# Engineering a nanobody against a DUF2384 domain-containing protein

Target, a DUF2384 domain-containing protein from an Actinomycetes bacterium: MVRKGQVVSARTAAAVSKAALRASEYLGLKQKEFAQIVGVSPTKVSHLWAADYQLNSSIKSERENSILFIRLFKSLDAVLSDKEAARVWLRGENTALGDSPFNLIQSIEGLVHVVNYLESQQRQMDQ

Starting nanobody, numbered sequentially like the target: QVQLVESGGGLVQPGRSLRLSCAASGYISSLILMAWYRQAPGKQRELVASILLFGIIEYADSVKGRFTISRDNGKNTVYLQMNSLKPEDTAVYYCNVDFSSYWGQGTQVTVSS

A model of the two together, with the target as the first chain:
């Protein structure tokens, strides 16, 4: 059975957008920085800020990047448990990663890399 | 691969309550979004409720005020408390996580006199 995903996905996509925006605010990102990381066009940036945004399933890259960014936040918060430490870590040079996490997450490849790194660190802490 | 097991369905009279559970296992460390969908005979699958981090919850208009979604991150489990059930709620209920293309078998809810 072919599913219509349009209405259901739009509601879910809006929820993902809200979570990603809250994570970006927690991490101290400027609107343009957040937009670059998740692949949102400049014309959508003010709509995201005003909660007028609609990231939906028809823009698969925005949804996927937003979920990866939320994963980054979740793992980083679990590892550091401190807002200011997380903000400093994001922009600081990281020898294990070979660059600052902020620079790395400007591309999808770097975003995945940083997420994997943080989730690995979280798993080590749980041992 | 993620595995999803829904439970808690049944046959109930209108006005009664049911509580659905969905346990996620396998590769599930992310579990950012957890959601309930339903599919009635001859209808398309539709979102019922979703829950994300930061306490962000969405409900279909038809269930607002009657259904409550919640999650237990320690057990990788999402719940759907369904109160004031109506015949229109009759469907197979499915859970989903992180927009996965994988679906479980679902759990049947039948609301009938």
């Amino acid at each position: 059975m072919v599913r219509k995903g349009q209405v259901v996905s739009a509601r879910t996509a809006a929820a993902v957008s809200k979570a990603a925006l809250r994570a970006s605010e927690y991490l101290g990102l400027k609107q343009k920085e957040f937009a670059q990381i998740v692949g949102v066009s400049p014309t959508k940036v003010s709509h995201l800020w005003a909660a007028d945004y609609q990231l939906n399933s028809s823009i698969k890259s925005e949804r996927e990047n937003s979920i990866l960014f939320i994963r980054l936040f979740k793992s980083l918060d679990a590892v550091l448990s401190d807002k200011e430490a997380a903000r400093v870590w994001l922009r600081g040079e990281n020898t294990a990663l070979g660059d600052s996490p902020f620079n790395l997450i400007q591309s999808i490849e770097g975003l995945v890399h940083v997420v994997n790194y943080l989730e690995s660190q979280q798993r080590q802490m749980d041992q | 691969q993620v595995q999803l097991v829904e439970s808690g369905g049944g046959l109930v009279q209108p006005g009664r309550s049911l509580r659905l559970s969905c346990a996620a296992s396998g590769y599930i460390s992310s579990l950012i979004l957890m959601a309930w969908y339903r599919q009635a005979p001859g209808k398309q699958r539709e979102l019922v409720a979703s829950i994300l981090l930061f306490g962000i919850i969405e409900y279909a208009d038809s269930v607002k005020g009657r259904f409550t979604i919640s999650r237990d991150n320690g057990k990788n489990t999402v719940y759907l408390q369904m109160n004031s059930l109506k015949p229109e709620d009759t469907a197979v209920y499915y859970c989903n996580v992180d927009f996965s293309s994988y679906w479980g078998q679902g759990t049947q809810v039948t609301v009938s006199s």

None of these binders was made or assayed; all structures and binding effects are predictions.

## 1. E58Q

Engineered into the starting design, the first template, E58Q was predicted to preserve binding. In the binder's CDR2, E58 had rested against target R11 and formed a salt bridge with target K18. Neutral glutamine gave up the bridge, kept R11 and reached A15, suggesting that the charge was dispensable. The template retained E58.

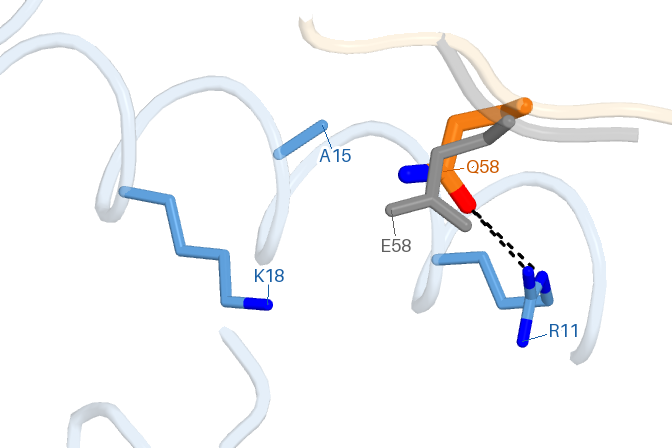
E58Q beside target R11, A15 and K18, with the old side chain gray, the new one orange and the target's residues blue. Dashes in these pictures mark polar contacts in a single prediction; some don't hold up in repeat predictions, and the text doesn't count them.

## 2. E58W

Introduced into the template, E58W produced a predicted loss in binding, and was dropped. The mutant could not be placed reliably on the target. Since glutamine had been tolerated, the bulk of tryptophan near target R11 and K18 was a likelier cause than the missing charge.

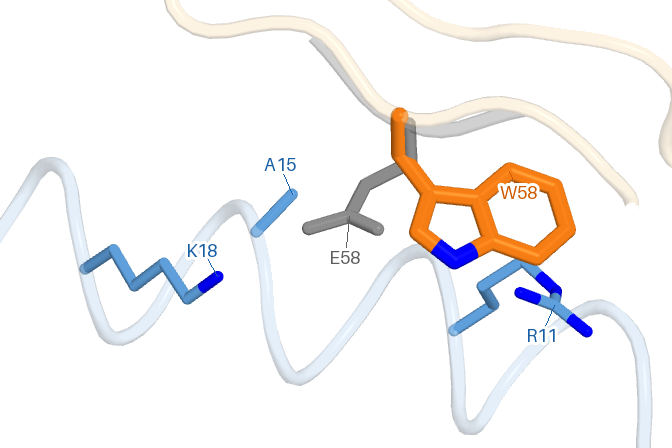
E58W laid onto the earlier design's pose, with target R11, A15 and K18.

## 3. S30G

Following S30G, the binder was expected to bind about as strongly as before. Glycine at this CDR1 position lost serine's contact with target R71 but kept the backbone hydrogen bond to K74. Binder S29 gained hydrogen bonds to target R71 and E119, perhaps offsetting contacts lost in CDR2. S30 stayed.

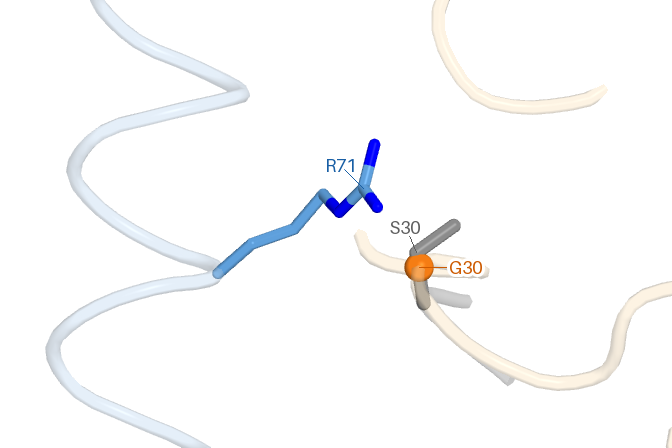
S30G beside target R71.

## 4. L52I

The L52I mutant's predicted affinity was higher than the template's, and it became the new template. Both side chains lay against target A15, V16 and A19, a nonpolar helix face, while framework L47 gained contact with target T12. Isoleucine branches closer to the backbone and may have fitted this face better, although its unchanged partners offered little explanation.

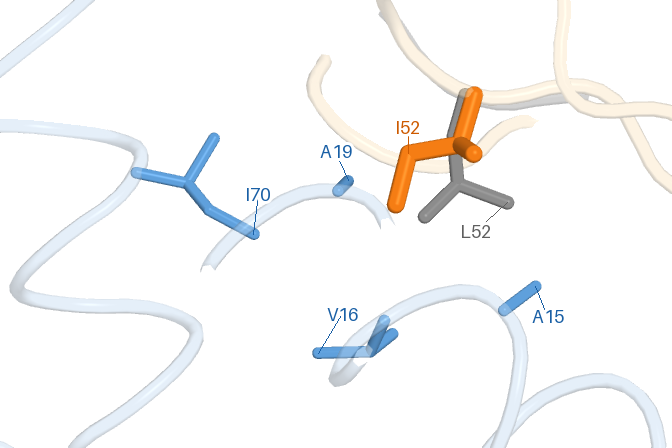
L52I with target A15, V16, A19 and I70.

## 5. I56W

The predicted outcome for I56W, compared with the template, was a large loss. I56 in CDR2 had lain along target A15, K18 and A19, whereas the mutant yielded no dependable model of the complex. The indole ring was probably too large to sit so close to the helix, and the change was discarded.

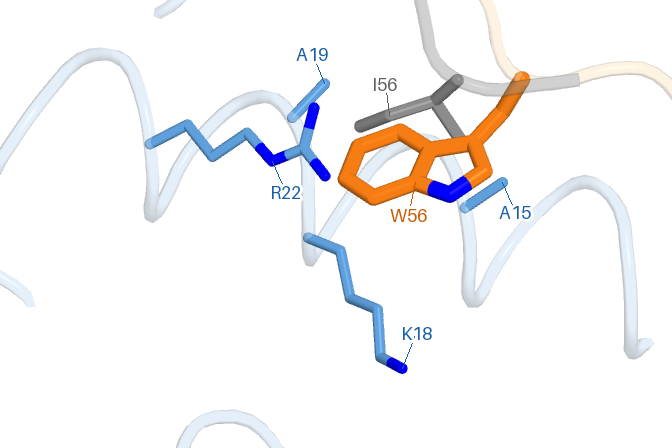
I56W with target A15, K18, A19 and R22.

## 6. S101E

The computed affinity of S101E came out far ahead of the template's, and the change was carried forward. S101 in CDR3 had made no lasting contact. Glutamate formed a salt bridge with target R3, nestled against R3 and G5, and made backbone-to-backbone hydrogen bonds with K4 and G5. Framework L4 also reached target M1. The charge pairing plausibly secured the target's N-terminal loop where the two backbones could meet.

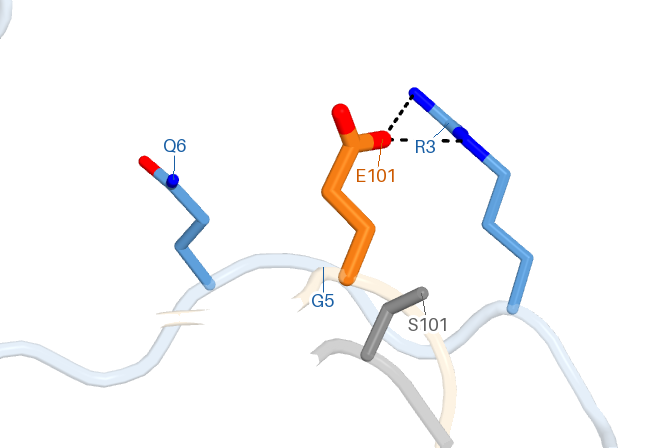
S101E with target R3, G5 and Q6.

## 7. F54R

Engineered into the template, F54R was predicted to loosen binding greatly, and was rejected. F54 in CDR2 had bridged two target helices, touching A19, R22, A23 and F73 and bonding to R22 through its backbone. Arginine held no persistent contact. A positive side chain presumably suited neither the nonpolar patch nor the neighboring R22.

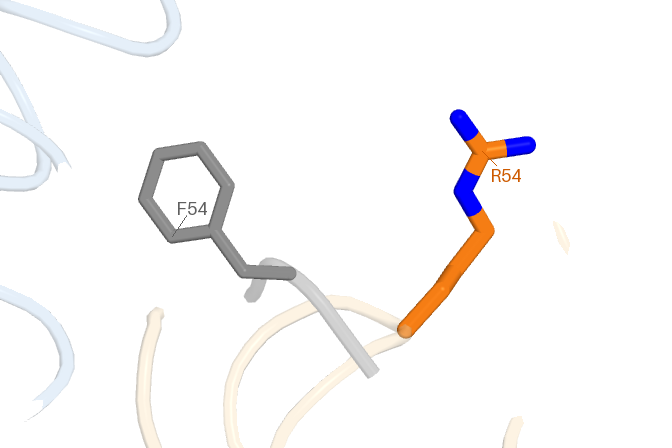
F54R, with the old binder laid onto the new pose and no target residue close enough to draw.

## 8. S29Y

Introduced into the template, S29Y produced a predicted gain in binding, and was kept. S29 in CDR1 had only grazed target R71 and E119. Tyrosine lay against E119, Q122 and R123 and hydrogen-bonded to D126, while binder Y27 also engaged E119 and R123. A ring with a polar tip apparently suited the long, polar side chains of this C-terminal helix, outweighing a lost salt bridge between binder E58 and target R11.

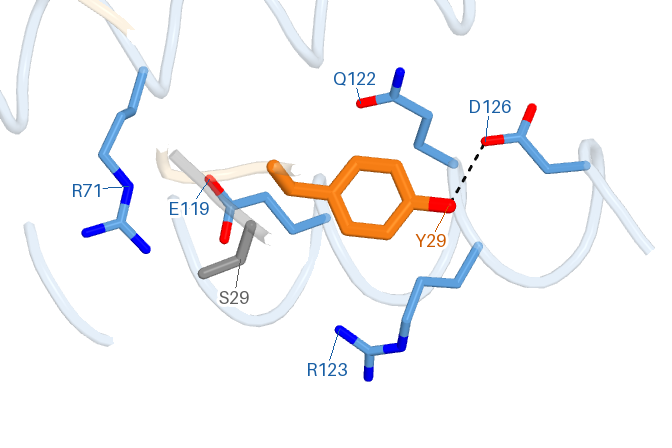
S29Y with target R71, E119, Q122, R123 and D126.

## 9. Y59S

Following Y59S, the binder was predicted to bind about as strongly as the template, which remained unchanged. Tyrosine and serine at this CDR2 position both hydrogen-bonded to target R11 through the backbone, so the ring appeared to contribute little.

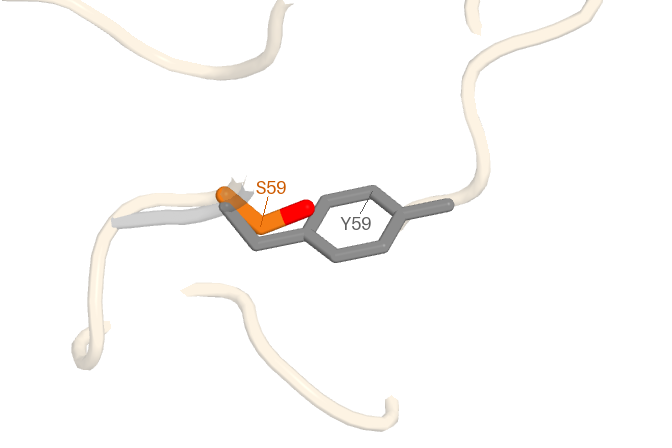
Y59S, with no target residue close enough to draw.

## 10. I52L

The I52L mutant's modelled affinity was far lower than the template's, so I52 stayed. Isoleucine had covered target A15, V16 and A19; with leucine restored, no trustworthy binding position emerged. The direction agreed with mutant 4, but the contacts did not explain the size, since leucine had touched the same residues in the starting design. The effect may have depended on the changes acquired since.

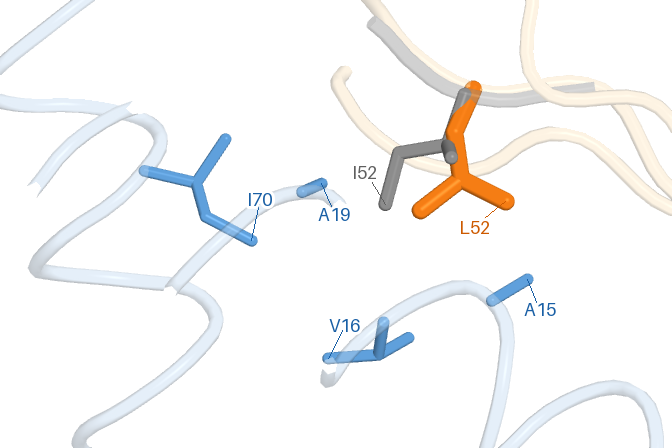
I52L with target A15, V16, A19 and I70.

## 11. Y59H

The predicted outcome for Y59H, relative to the template, was a wash, and it was not adopted. Histidine merely brushed target R11, losing the backbone hydrogen bond, while binder E58 regained its salt bridge to R11. Together with the serine mutant, this suggested a permissive position.

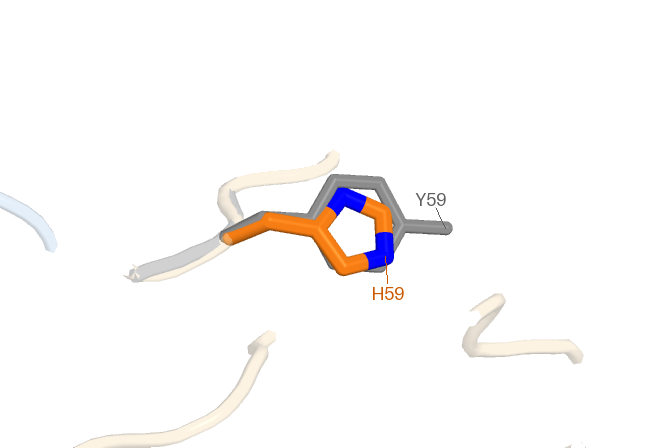
Y59H, with no target residue close enough to draw.

## 12. D98F

The predicted affinity of D98F came out far behind the template's, and the change was discarded. D98 in CDR3 had touched target I67. Phenylalanine instead met T12, V16 and R63, all partners of binder F99 in the template. Framework L4 and R45 lost their holds on target M1 and K4. The added ring may have competed with its neighbor and disturbed the grip on the N-terminal loop.

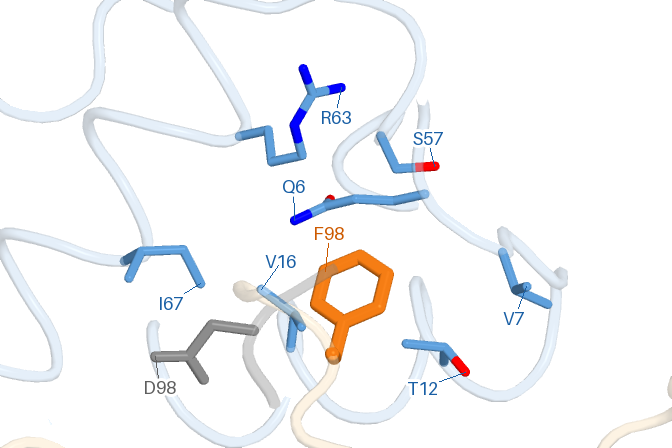
D98F with target residues including T12, V16, R63 and I67.

## 13. I56V

Engineered into the template, I56V was predicted to loosen binding sharply, and was dropped. Isoleucine had rested on target A15, K18 and A19, but valine, one carbon shorter, only skimmed A15 and R22. Contacts also shifted as far away as CDR1. With tryptophan also disfavored, this site seemed to require a closely matched size.

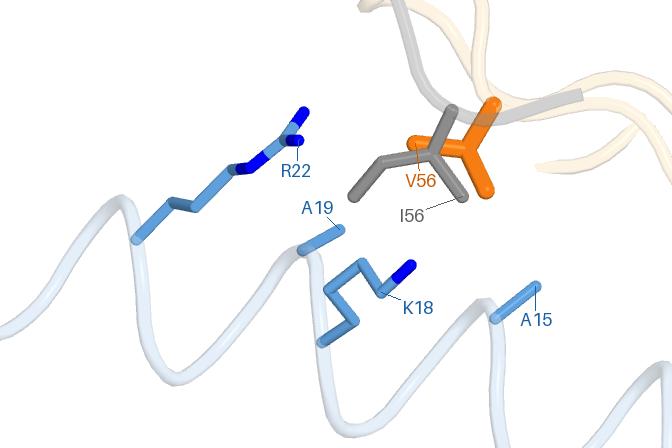
I56V with target A15, K18, A19 and R22.

## 14. F99I

Introduced into the template, F99I produced a predicted loss in binding, and was not kept. F99 in CDR3 had sat among target V8, T12, V16 and R63, with a backbone hydrogen bond to Q6. Isoleucine retained only faint contact with T12 and R63, and framework contacts with target M1 and K4 disappeared. It was probably too short to fill the space.

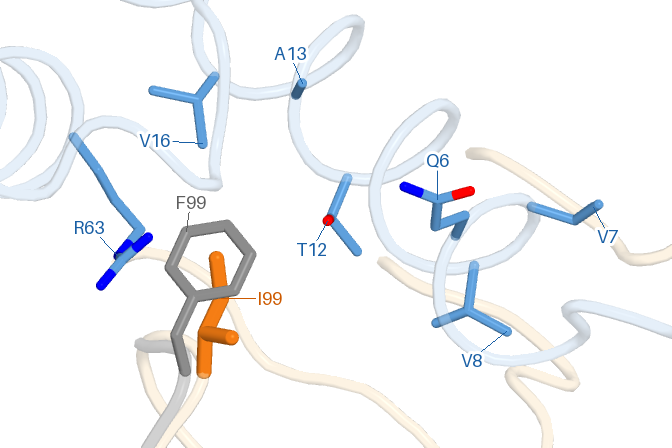
F99I with target residues including Q6, V8, T12, V16 and R63.

## 15. S50K

Following S50K, the binder was expected to bind far more weakly, so S50 remained. This CDR2 serine had lightly touched target T12, and the lysine mutant gave no credible arrangement of the complex. A long, charged side chain may have found no room against the helix.

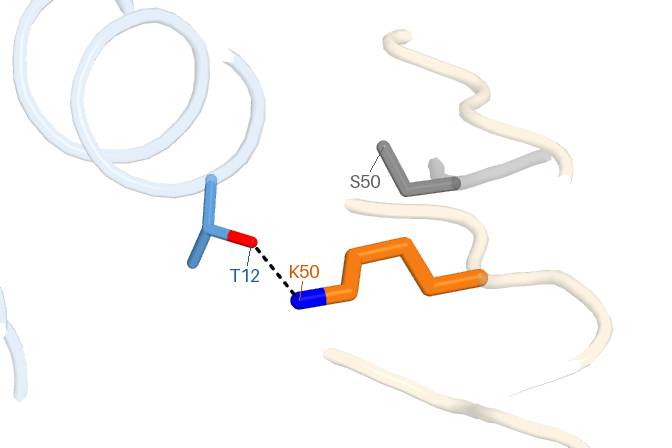
S50K beside target T12.

## 16. F99L

The F99L mutant's predicted affinity was lower than the template's, and it was set aside. Leucine kept phenylalanine's contacts with target V8 and R63 but lost T12, V16 and the hydrogen bond to Q6. Framework Y37 also lost its bond to the backbone of target V7. Like isoleucine, leucine appeared unable to replace the broad ring.

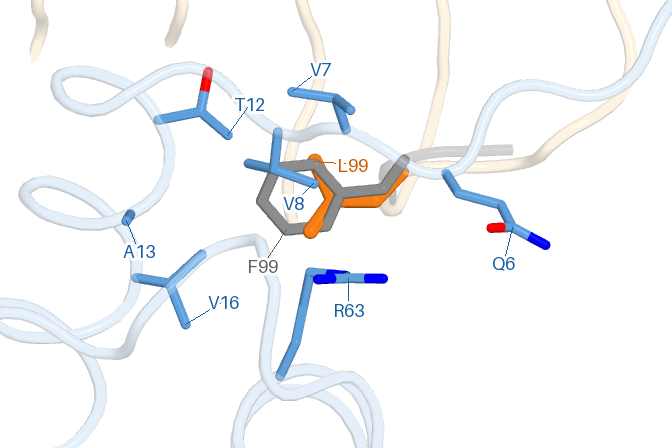
F99L with target residues including Q6, V7, V8, T12, V16 and R63.

## 17. F99Y

The computed outcome for F99Y, compared with the template, was a loss, and F99 stayed. Tyrosine preserved the contacts with target Q6, V8, T12, V16 and R63 and added hydrogen bonding to T12, so the contacts alone did not explain the result. Burying a hydroxyl may have cost more than the new bonding returned.

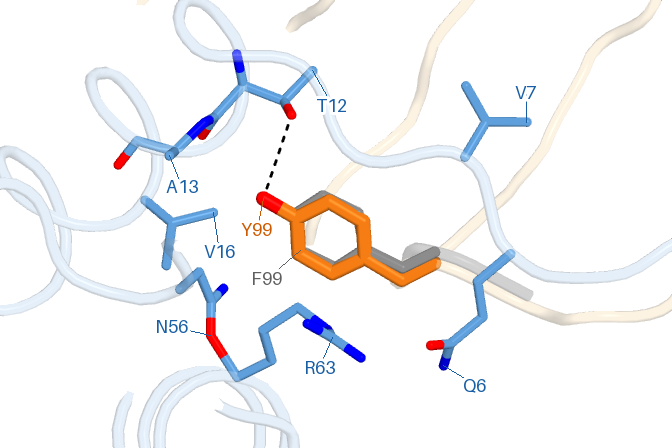
F99Y with target residues including Q6, T12, A13, V16 and R63.

## 18. F54Y

The modelled affinity of F54Y came out far behind the template's, and the change was rejected. Tyrosine kept contact with target F73 but moved from A19, R22 and A23 to I70 and K74. Binder Y27 lost its hydrogen bonds to target E119 and R123. The hydroxyl probably did not fit the original patch, displacing the ring.

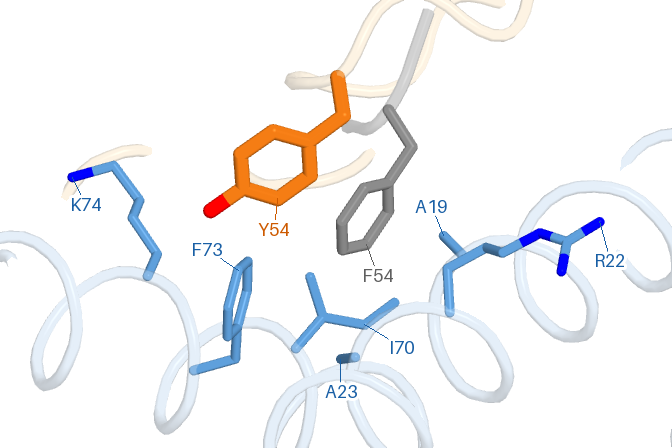
F54Y with target A19, R22, A23, I70, F73 and K74.

## 19. F54D

Engineered into the template, F54D was predicted to loosen binding, and was discarded. Aspartate made no stable contact with phenylalanine's former partners, not even the oppositely charged target R22, and CDR1 contacts rearranged. Every replacement tried here was more polar than phenylalanine and left A19 and A23, suggesting that nonpolar coverage mattered most.

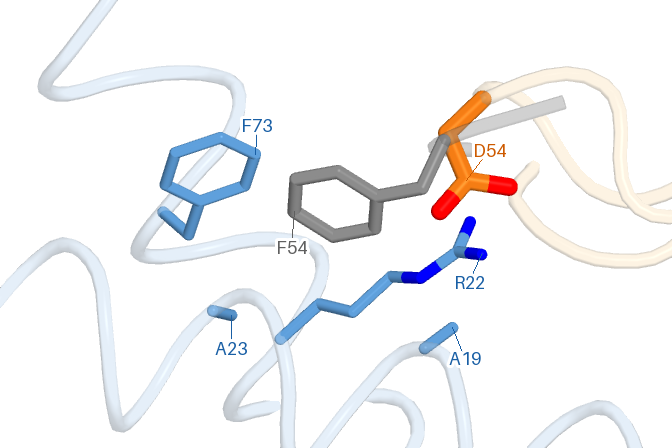
F54D with target A19, R22, A23 and F73.

## What the predictions favored

The best design was mutant 8, L52I+S101E+S29Y, which had a confidently modelled interface and was predicted to bind far better than the starting nanobody.

Final sequence: QVQLVESGGGLVQPGRSLRLSCAASGYIYSLILMAWYRQAPGKQRELVASIILFGIIEYADSVKGRFTISRDNGKNTVYLQMNSLKPEDTAVYYCNVDFSEYWGQGTQVTVSS

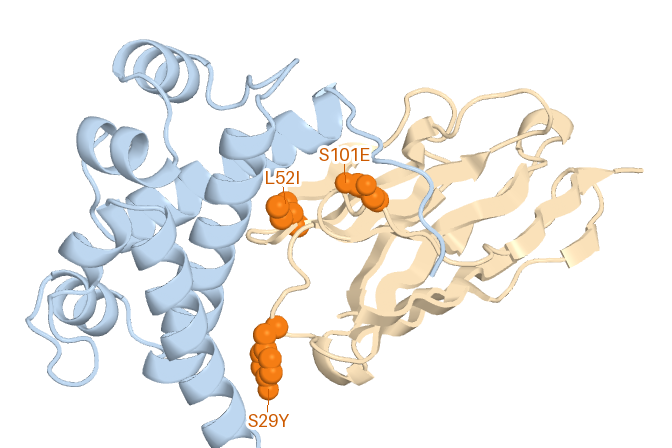
The final complex, with the target pale blue, the binder pale orange and the side chains that differ from the start as orange spheres.

The predictions favored a closely fitted nonpolar core. On the binder, this meant isoleucine at 52 and 56 against the target helix bearing A15 and A19, phenylalanine at 54 between that helix and F73, and phenylalanine at 99 among V8, T12, V16 and R63. Around this core, they favored glutamate at binder position 101 to pair with target R3, and tyrosine at 29 to reach the helix from E119 to D126.

Binder positions 30 and 59 tolerated the changes tried, and 58 accepted glutamine. The predictions argued against large side chains at 50, 56, 58 and 98, smaller ones at 56 and 99, a return to leucine at 52, a charge at 54, and even a hydroxyl added to the ring at 54 or 99.